# Antibody substitutions at the strand and loop surface of a deaminase

The antibody Fv covered several β-strands, their adjoining loops and part of an N-terminal helix on a CMP/dCMP-type deaminase domain-containing protein from Streptomycetaceae. All structures and binding effects were computed, and none was tested experimentally.

Target sequence: MIRIAFKRAIKSRCRYKVGAALVSGNRILAASANLVRNNPTVDFMHATFHAEEAVLRKVSNARGVDIYVARVDGRGRPAMAKPCERCQAALRDAGIRRIYFTVDPVTVGKMLVV

Starting Fv: VH: EVQLVQSGAEVKKPGSSVKVSCKASGGTFNLYAFSWVRQAPGQGLEWMGGIIPVFDMINYAQKFQGRVTITADESTSTAYMELSSLRSEDTAVYYCARDNDPRAMRFGSFLSWGQGTLVTVSS VL: NFMLTQPHSVSESPGKTVTISCTRSSGSIGSSYVYWYQQRPGSAPTTVIYRNSNRPSGVPDRFSGSIDSSSNSASLTISGLKTEDEADYYCQSTDYDTTNVVFGGGTKLTVL

The two are predicted to dock like this:
């Protein structure tokens, strides 16, 4: 059911392929990939529209919702997808409960956001 | 407290398949890493593969690629391992194991073990 | 990928201390967590050490785990040996590069 984060990551056109999904119970509320920004003054860390930000924009209320973030490398394998500090703050402001993110092919990270 | 309860012992003929179940109690089933580890008579422990259901992340040990299928069913809180094209050397006790780390789901973290399922392959 | 090498057997008297080594063949022992499992004859394994040095609830504090980067090894130390500690002990770590979970060959502990 949560495979949608991986499916969106694979479809990303960005150099770092990231997907995110908002989930409440067993329901997927929204999903998105990271997007390329057209602002040349943004550094590499901010050269893309993060999947977390993109998926939050698709819902009116994410309070108490979990977010699942996946990244894939060039071979389609899970890679580090821990949200940056800025995205963590945005998720907290939105009322996200928990963050689950890929770390490597054998590890998924868990963060409680309260 | 987590309990992992496995299906009963099986006797199989060479060339057939076996599917072992592992029912988990306690916690949210999808939010753990489940692994399958086997032990042939008089031998050590051997990891076969694992699944992290929430991300549908599945990894198989190279030795078992193409013969093993690991699945999970959230509705019954049950993990499965199916081994095909059985040979006599597949005679072993098959264990399921699960992590219990508050910060991560890890294939290589076995904090809870099932009781084991003896699979005997004989002609 | 790497291997984990353990002594085949160790023995020691009740009340004494034993150390079981687990040497990693390539890459740093500190690059991933080490776990230790106890298995009595006819029983499933149980976890005695997780993430290098932590004990699950119910495991006596006479069991301890450590990492030695200079010898590229992990160790399980059991002090105050009891006859009930007689079992097979396995170390385990993960090879993140090859996506493989690696067990040591196991050590039979005899308490005489």
């Amino acid at each position: 059911m949560i495979r949608i984060a991986f499916k969106r990551a694979i479809k990303s056109r960005c150099r770092y392929k990231v997907g995110a999904a908002l989930v409440s119970g067993n329901r997927i509320l929204a999903a998105s990939a990271n997007l390329v920004r057209n602002n040349p003054t943004v550094d590499f860390m901010h050269a893309t529209f993060h999947a977390e930000e993109a998926v939050l924009r698709k819902v009116s209320n994410a309070r108490g919702v979990d977010i699942y973030v996946a990244r894939v490398d060039g071979r389609g394998r899970p890679a580090m997808a821990k949200p940056c500090e800025r995205c963590q703050a945005a998720l907290r402001d939105a009322g996200i409960r928990r963050i689950y993110f890929t770390v490597d092919p054998v590890t998924v990270g868990k963060m409680l956001v309260v | 407290e987590v309990q992992l309860v496995q299906s009963g012992a099986e006797v199989k003929k060479p060339g057939s398949s076996v599917k072992v179940s592992c029912k988990a109690s306690g916690g949210t089933f999808n939010l753990y890493a489940f692994s399958w580890v086997r032990q042939a008579p008089g031998q050590g422990l051997e990891w076969m593969g694992g699944i992290i259901p929430v991300f549908d992340m599945i990894n198989y040990a190279q030795k078992f690629q193409g013969r093993v299928t690991i699945t999970a069913d959230e509705s019954t809180s049950t993990a499965y391992m199916e081994l095909s094209s059985l040979r006599s050397e597949d005679t072993a006790v098959y264990y399921c194991a699960r992590d219990n780390d508050p910060r991560a789901m890890r294939f290589g973290s076995f904090l809870s073990w099932g009781q084991g399922t003896l699979v005997t392959v004989s002609s | 990928n790497f291997m984990l090498t353990q002594p085949h057997s160790v023995s020691e008297s009740p009340g004494k201390t034993v150390t079981i080594s687990c040497t990693r063949s390539s890459g740093s022992i500190g690059s991933s967590y080490v776990y230790w499992y106890q298995q009595r004859p006819g029983s499933a394994p149980t976890t005695v050490i997780y993430r290098n040095s932590n004990r699950p609830s119910g495991v006596p504090d006479r069991f301890s785990g450590s990492i030695d980067s200079s010898s590229n090894s992990a160790s399980l130390t059991i002090s105050g040996l009891k006859t009930e500690d007689e079992a097979d002990y396995y170390c385990q770590s993960t090879d993140y590069d090859t996506t493989n979970v690696v067990f040591g060959g196991g050590t039979k502990l005899t308490v005489l």

Heavy- and light-chain residues carry the prefixes H: and L:, target residues carry none, and numbering is sequential along each chain. Each step was compared with the parent sequence, the best design up to that point.

## CDR-L3 and CDR-H2 at Pro105 and Val106

In step 1, the prediction was that L:T99Y would weaken binding. L:Thr99 in CDR-L3 had rested against Pro105 and Val106 in a target loop. The tyrosine variant could not be placed reliably, so its contacts offered no explanation, and threonine was retained.

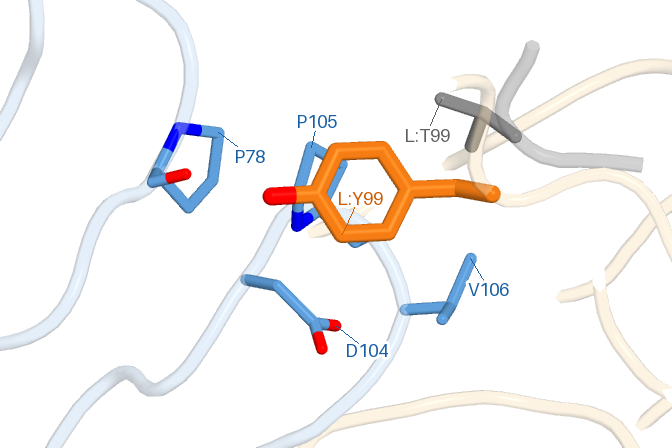
L:T99Y overlaid on the parent pose near Asp104, Pro105 and Val106, with the old side chain gray, the new one orange and target residues blue. Throughout, dashed lines are the polar contacts of just the one model drawn; a bond that most other predictions lack is treated as absent in the text.

Per the model, H:N59L in step 2 probably enhanced recognition of the target. This CDR-H2 position exchanged a hydrogen bond to the Pro105 backbone for nonpolar contact with Val106, while L:Asp97 gained a salt bridge to Arg75. Either change may have helped in this background. The substitution was carried forward.

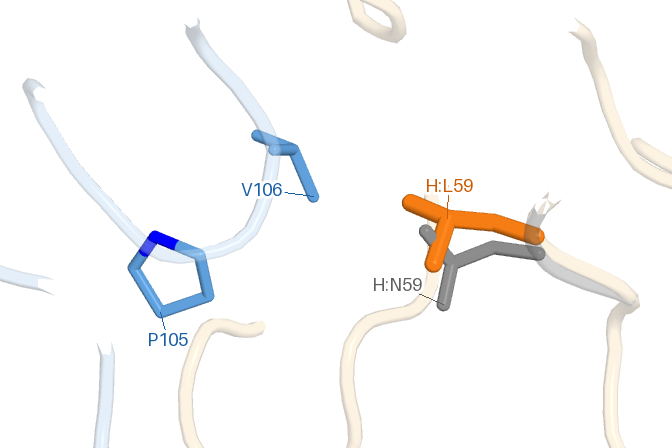
H:N59L beside Pro105 and Val106, with the previous binder overlaid on the new pose.

## Lys110 and the Asp104–Val106 loop

With H:L31D/H:M105P in step 3, predicted binding stayed about where it was. In CDR-H1, H:Leu31 had contacted Tyr100 and made a backbone hydrogen bond with Lys110, whereas aspartate formed a salt bridge to that lysine. In CDR-H3, proline kept the methionine's packing and backbone hydrogen bond with Val108 but lost Tyr100 and Lys110. Elsewhere, H:Arg106 gained a salt bridge to Asp104, and H:Asp101 lost its bond to Lys110. Gains and losses plausibly cancelled, and the pair was not kept.

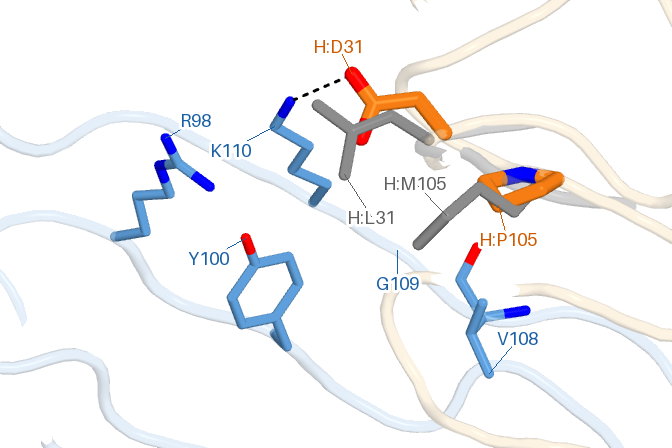
H:L31D/H:M105P near Tyr100, Val108 and Lys110.

Step 4 revisited L:T99Y, now alongside H:Leu59. Relative to the parent sequence, computed affinity was greatly lowered. Threonine only grazed Pro105 and Val106 here, yet the larger ring again gave no dependable arrangement of the complex and was set aside.

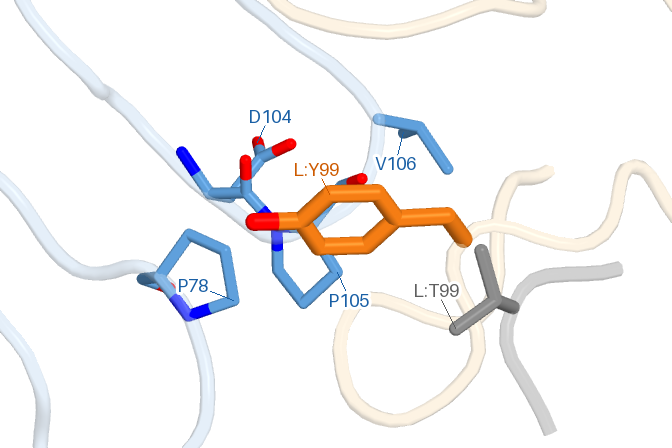
L:T99Y superimposed on the parent pose near Pro78, Asp104, Pro105 and Val106.

H:P102Y in step 5 was of interest because it severely impaired modelled binding. H:Pro102 had made only slight contact with Lys110, and the variant's position was uncertain. Proline restricts backbone geometry, so it may have served mainly to shape CDR-H3. It was retained.

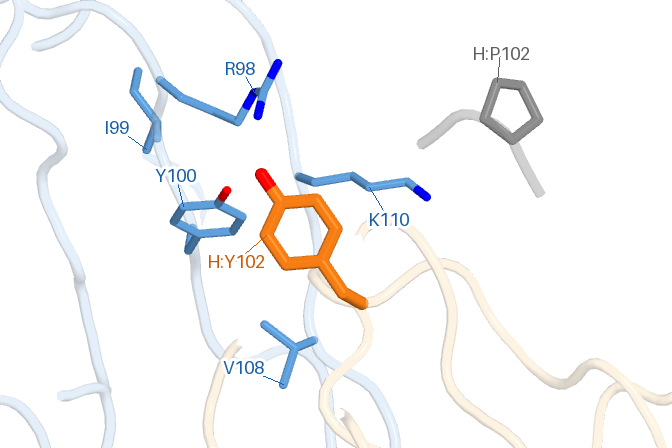
H:P102Y overlaid on the parent pose near Arg98, Tyr100 and Lys110.

On the prediction for step 6, L:Y96W would make binding much weaker. L:Tyr96 in CDR-L3 had lain along Asp104, Pro105 and Val106, with a hydrogen bond to Asp104 and a backbone hydrogen bond with Arg77. No reliable complex emerged with tryptophan, whose greater bulk and lack of a hydroxyl may have suited this partly polar site poorly. Tyrosine stayed.

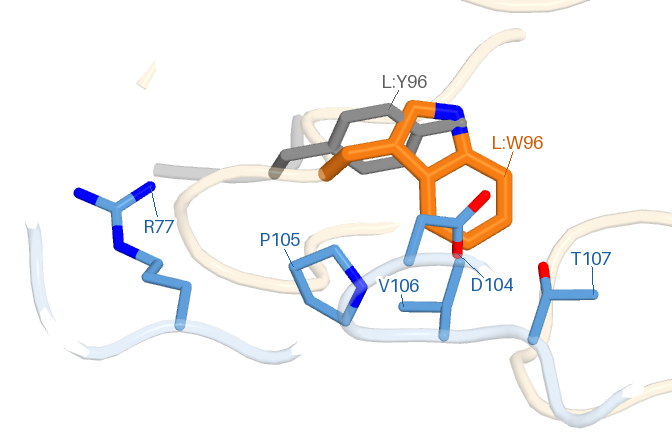
L:Y96W superimposed on the parent pose near Arg77, Asp104 and Val106.

According to the model, H:L59N/H:R103I in step 7 probably impaired recognition severely. In the parent sequence, H:Leu59 had touched Val106, and H:Arg103 in CDR-H3 had paired with Lys110 through a main-chain hydrogen bond. Isoleucine could in principle make that bond, although its β-branching might alter the loop. The discarded variant had no trustworthy placement, and the two effects were not separated in this step.

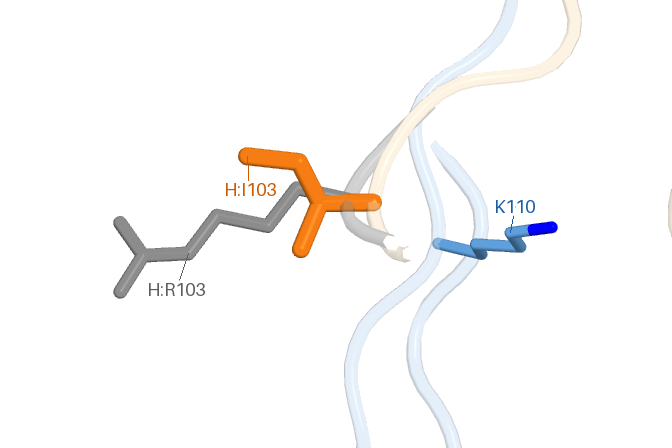
H:R103I beside Lys110.

For L:T99M in step 8, predicted binding became much worse. A long, flexible side chain replaced the threonine at the edge of Pro105 and Val106, and the binding mode became uncertain. Added nonpolar bulk was apparently not enough here, and the parent sequence stood.

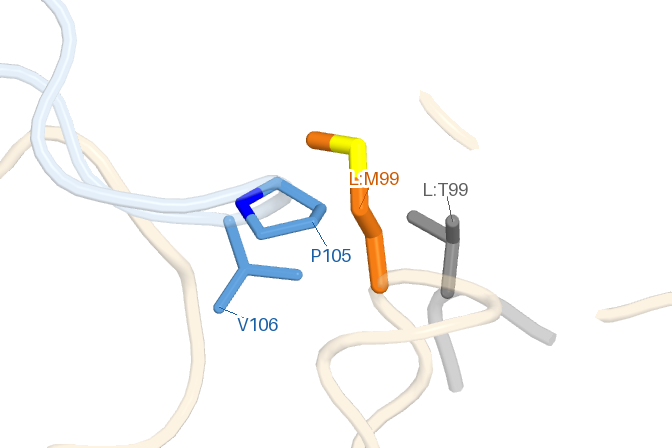
L:T99M overlaid on the parent pose beside Pro105 and Val106.

## The Val106–Val108 segment

Step 9 introduced H:M57K, and expected affinity fell far below that of the parent sequence. H:Met57 in CDR-H2 had leaned on Val108. The lysine variant could not be positioned with confidence, but the cost of holding a charge against a nonpolar surface was a plausible cause. Methionine was kept.

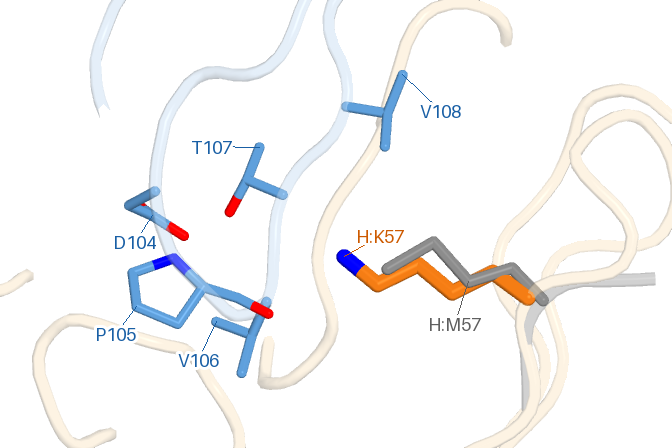
H:M57K superimposed on the parent pose near Pro105, Thr107 and Val108.

H:F107I/L:T99Y in step 10 was of interest because it greatly improved modelled binding. H:Ile107 in CDR-H3 preserved the phenylalanine's packing and backbone hydrogen bond with Val106, while L:Tyr99 spread across Asp104, Pro105 and Val106, a loop that threonine had only brushed. The Fv shifted, bringing H:Ile52 against Thr107 and giving H:Val54 contact with Tyr68 and a backbone hydrogen bond with Arg3. H:Leu31 lost its bond to Lys110, H:Arg106 left Thr107, and L:Thr94 left Val106.

Because tyrosine alone had fared poorly, the smaller isoleucine may have made room for it around Val106. Both substitutions entered the parent sequence.

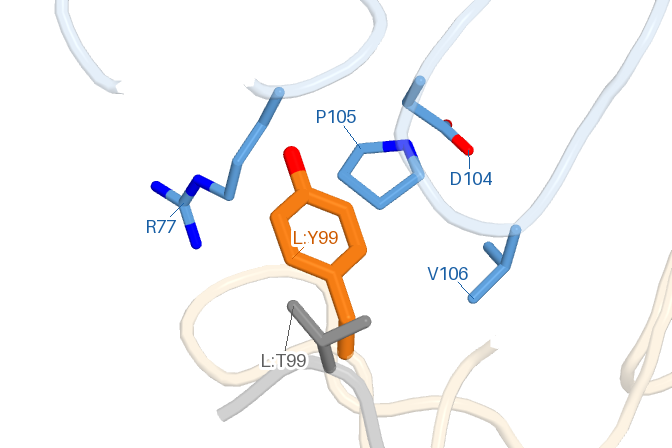
L:T99Y near Asp104, Pro105 and Val106, with the previous binder overlaid on the new pose.

In step 11, the prediction was that H:M57K/H:I107T would make binding far weaker. H:Met57 had spanned Pro78, Pro105 and Val108, and H:Ile107 had covered Val106. Both substitutions put polar groups at nonpolar contacts, so either could have contributed. No credible complex was obtained, and neither was kept.

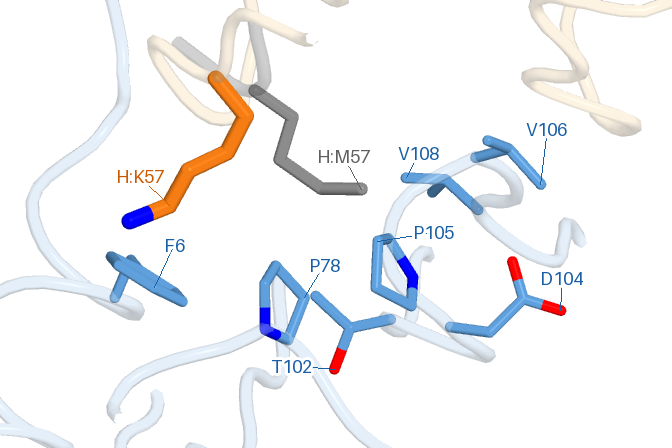
H:M57K overlaid on the parent pose near Pro78, Pro105 and Val108.

Per the model, H:M105W in step 12 probably caused a large loss of recognition. H:Met105 had fitted among Tyr100, Val108 and Lys110 while its backbone bonded to Val108. The variant's placement was unresolved, although a rigid indole might have crowded these strands and disturbed the backbone pairing. Methionine remained.

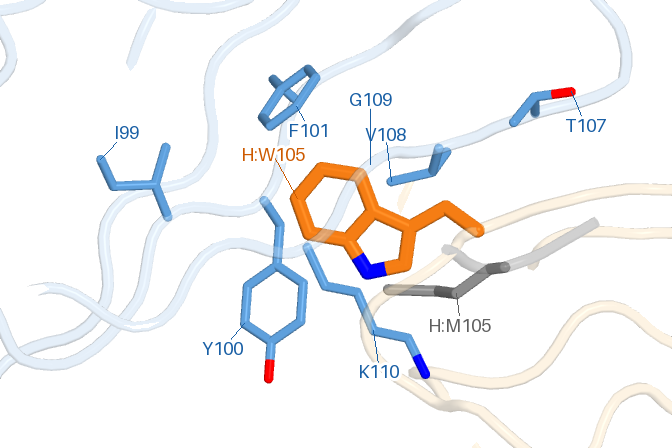
H:M105W superimposed on the parent pose near Tyr100, Val108 and Lys110.

## CDR-H2 beside Pro78 and Pro105

With H:L59N in step 13, predicted binding got better. Leucine by now scarcely reached Val106, whereas asparagine restored the hydrogen bond to the Pro105 backbone and contacted both Pro105 and Val106. This reversal of step 2 suggested that the preferred residue depended on its neighbors and on how the Fv sat. Asparagine was carried forward.

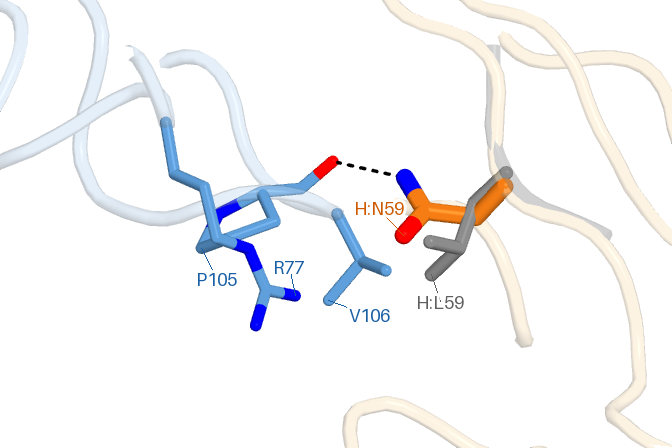
H:L59N near Arg77, Pro105 and Val106.

Step 14 introduced H:M57F. Relative to the parent sequence, computed affinity was lowered. The ring kept contact with Pro78 and Val108 and reached Thr102, but gave up Pro105. H:Val54 also lost Ile2, and H:Phe55 lost Val69 and Ala70, suggesting that the stiffer side chain unseated its neighbors. The substitution was dropped.

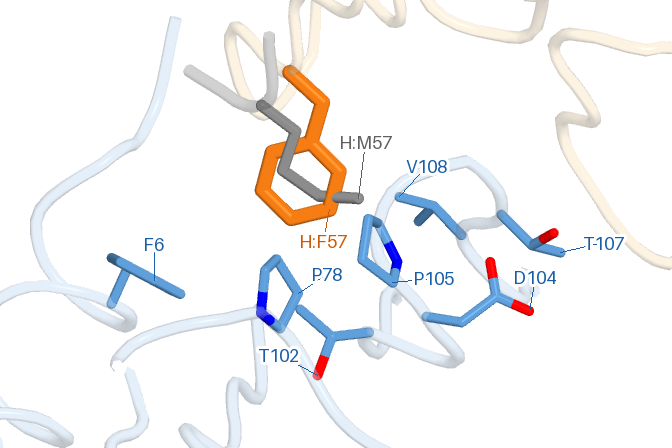
H:M57F near Pro78, Thr102, Pro105 and Val108.

H:M57K in step 15 merited attention because it sharply impaired modelled binding. Lysine touched Pro105 but lost Pro78 and Val108, and H:Phe55 came away from Tyr68, Val69 and Ala70. As in the earlier lysine variants, a charge seemed ill suited to this hydrophobic patch. The parent sequence was retained.

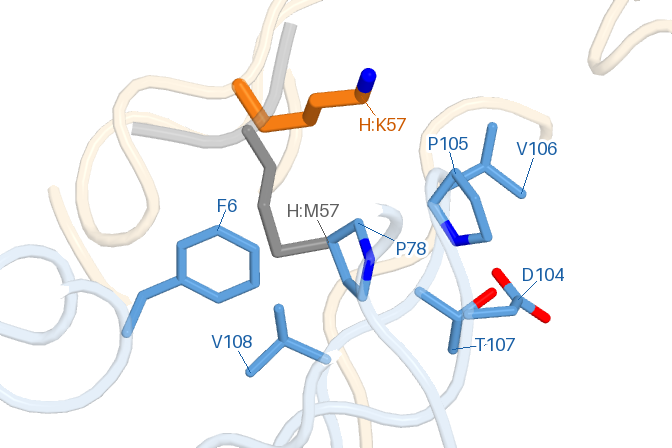
H:M57K near Pro78, Pro105 and Val108.

## The whole interface

The best design overall came from step 13. It had a confidently modelled interface and far better predicted binding than the start, from which it differed only by H:F107I/L:T99Y. Only H:Ile107 distinguished it from the step 1 variant, so isoleucine was favored in the presence of L:Tyr99. Its effect without that tyrosine was not examined.

Final Fv: VH: EVQLVQSGAEVKKPGSSVKVSCKASGGTFNLYAFSWVRQAPGQGLEWMGGIIPVFDMINYAQKFQGRVTITADESTSTAYMELSSLRSEDTAVYYCARDNDPRAMRIGSFLSWGQGTLVTVSS VL: NFMLTQPHSVSESPGKTVTISCTRSSGSIGSSYVYWYQQRPGSAPTTVIYRNSNRPSGVPDRFSGSIDSSSNSASLTISGLKTEDEADYYCQSTDYDTYNVVFGGGTKLTVL

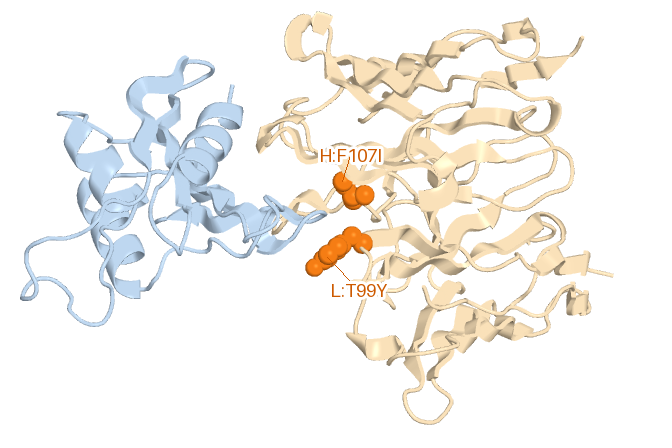
The final complex, with the target pale blue, the binder pale orange and the H:F107I/L:T99Y side chains as orange spheres.

The predictions favored a hydrophobic CDR-H2, with aromatic H:Phe55 across the strands bearing Tyr68, Tyr100 and Val108, and flexible, uncharged H:Met57 among Pro78, Pro105 and Val108. In CDR-H3, the favored design paired its backbone with Val106, Val108 and Lys110 and kept H:Pro102 and the pliable H:Met105. Around the Asp104–Val106 loop, the predictions preferred aliphatic H:Ile107 together with L:Tyr99, a retained L:Tyr96 and, in that setting, hydrogen-bonding H:Asn59.

They disfavored lysine or phenylalanine in place of H:Met57, tryptophan in place of H:Met105 or L:Tyr96, tyrosine in place of H:Pro102, and enlargement of L:Thr99 while H:Phe107 remained.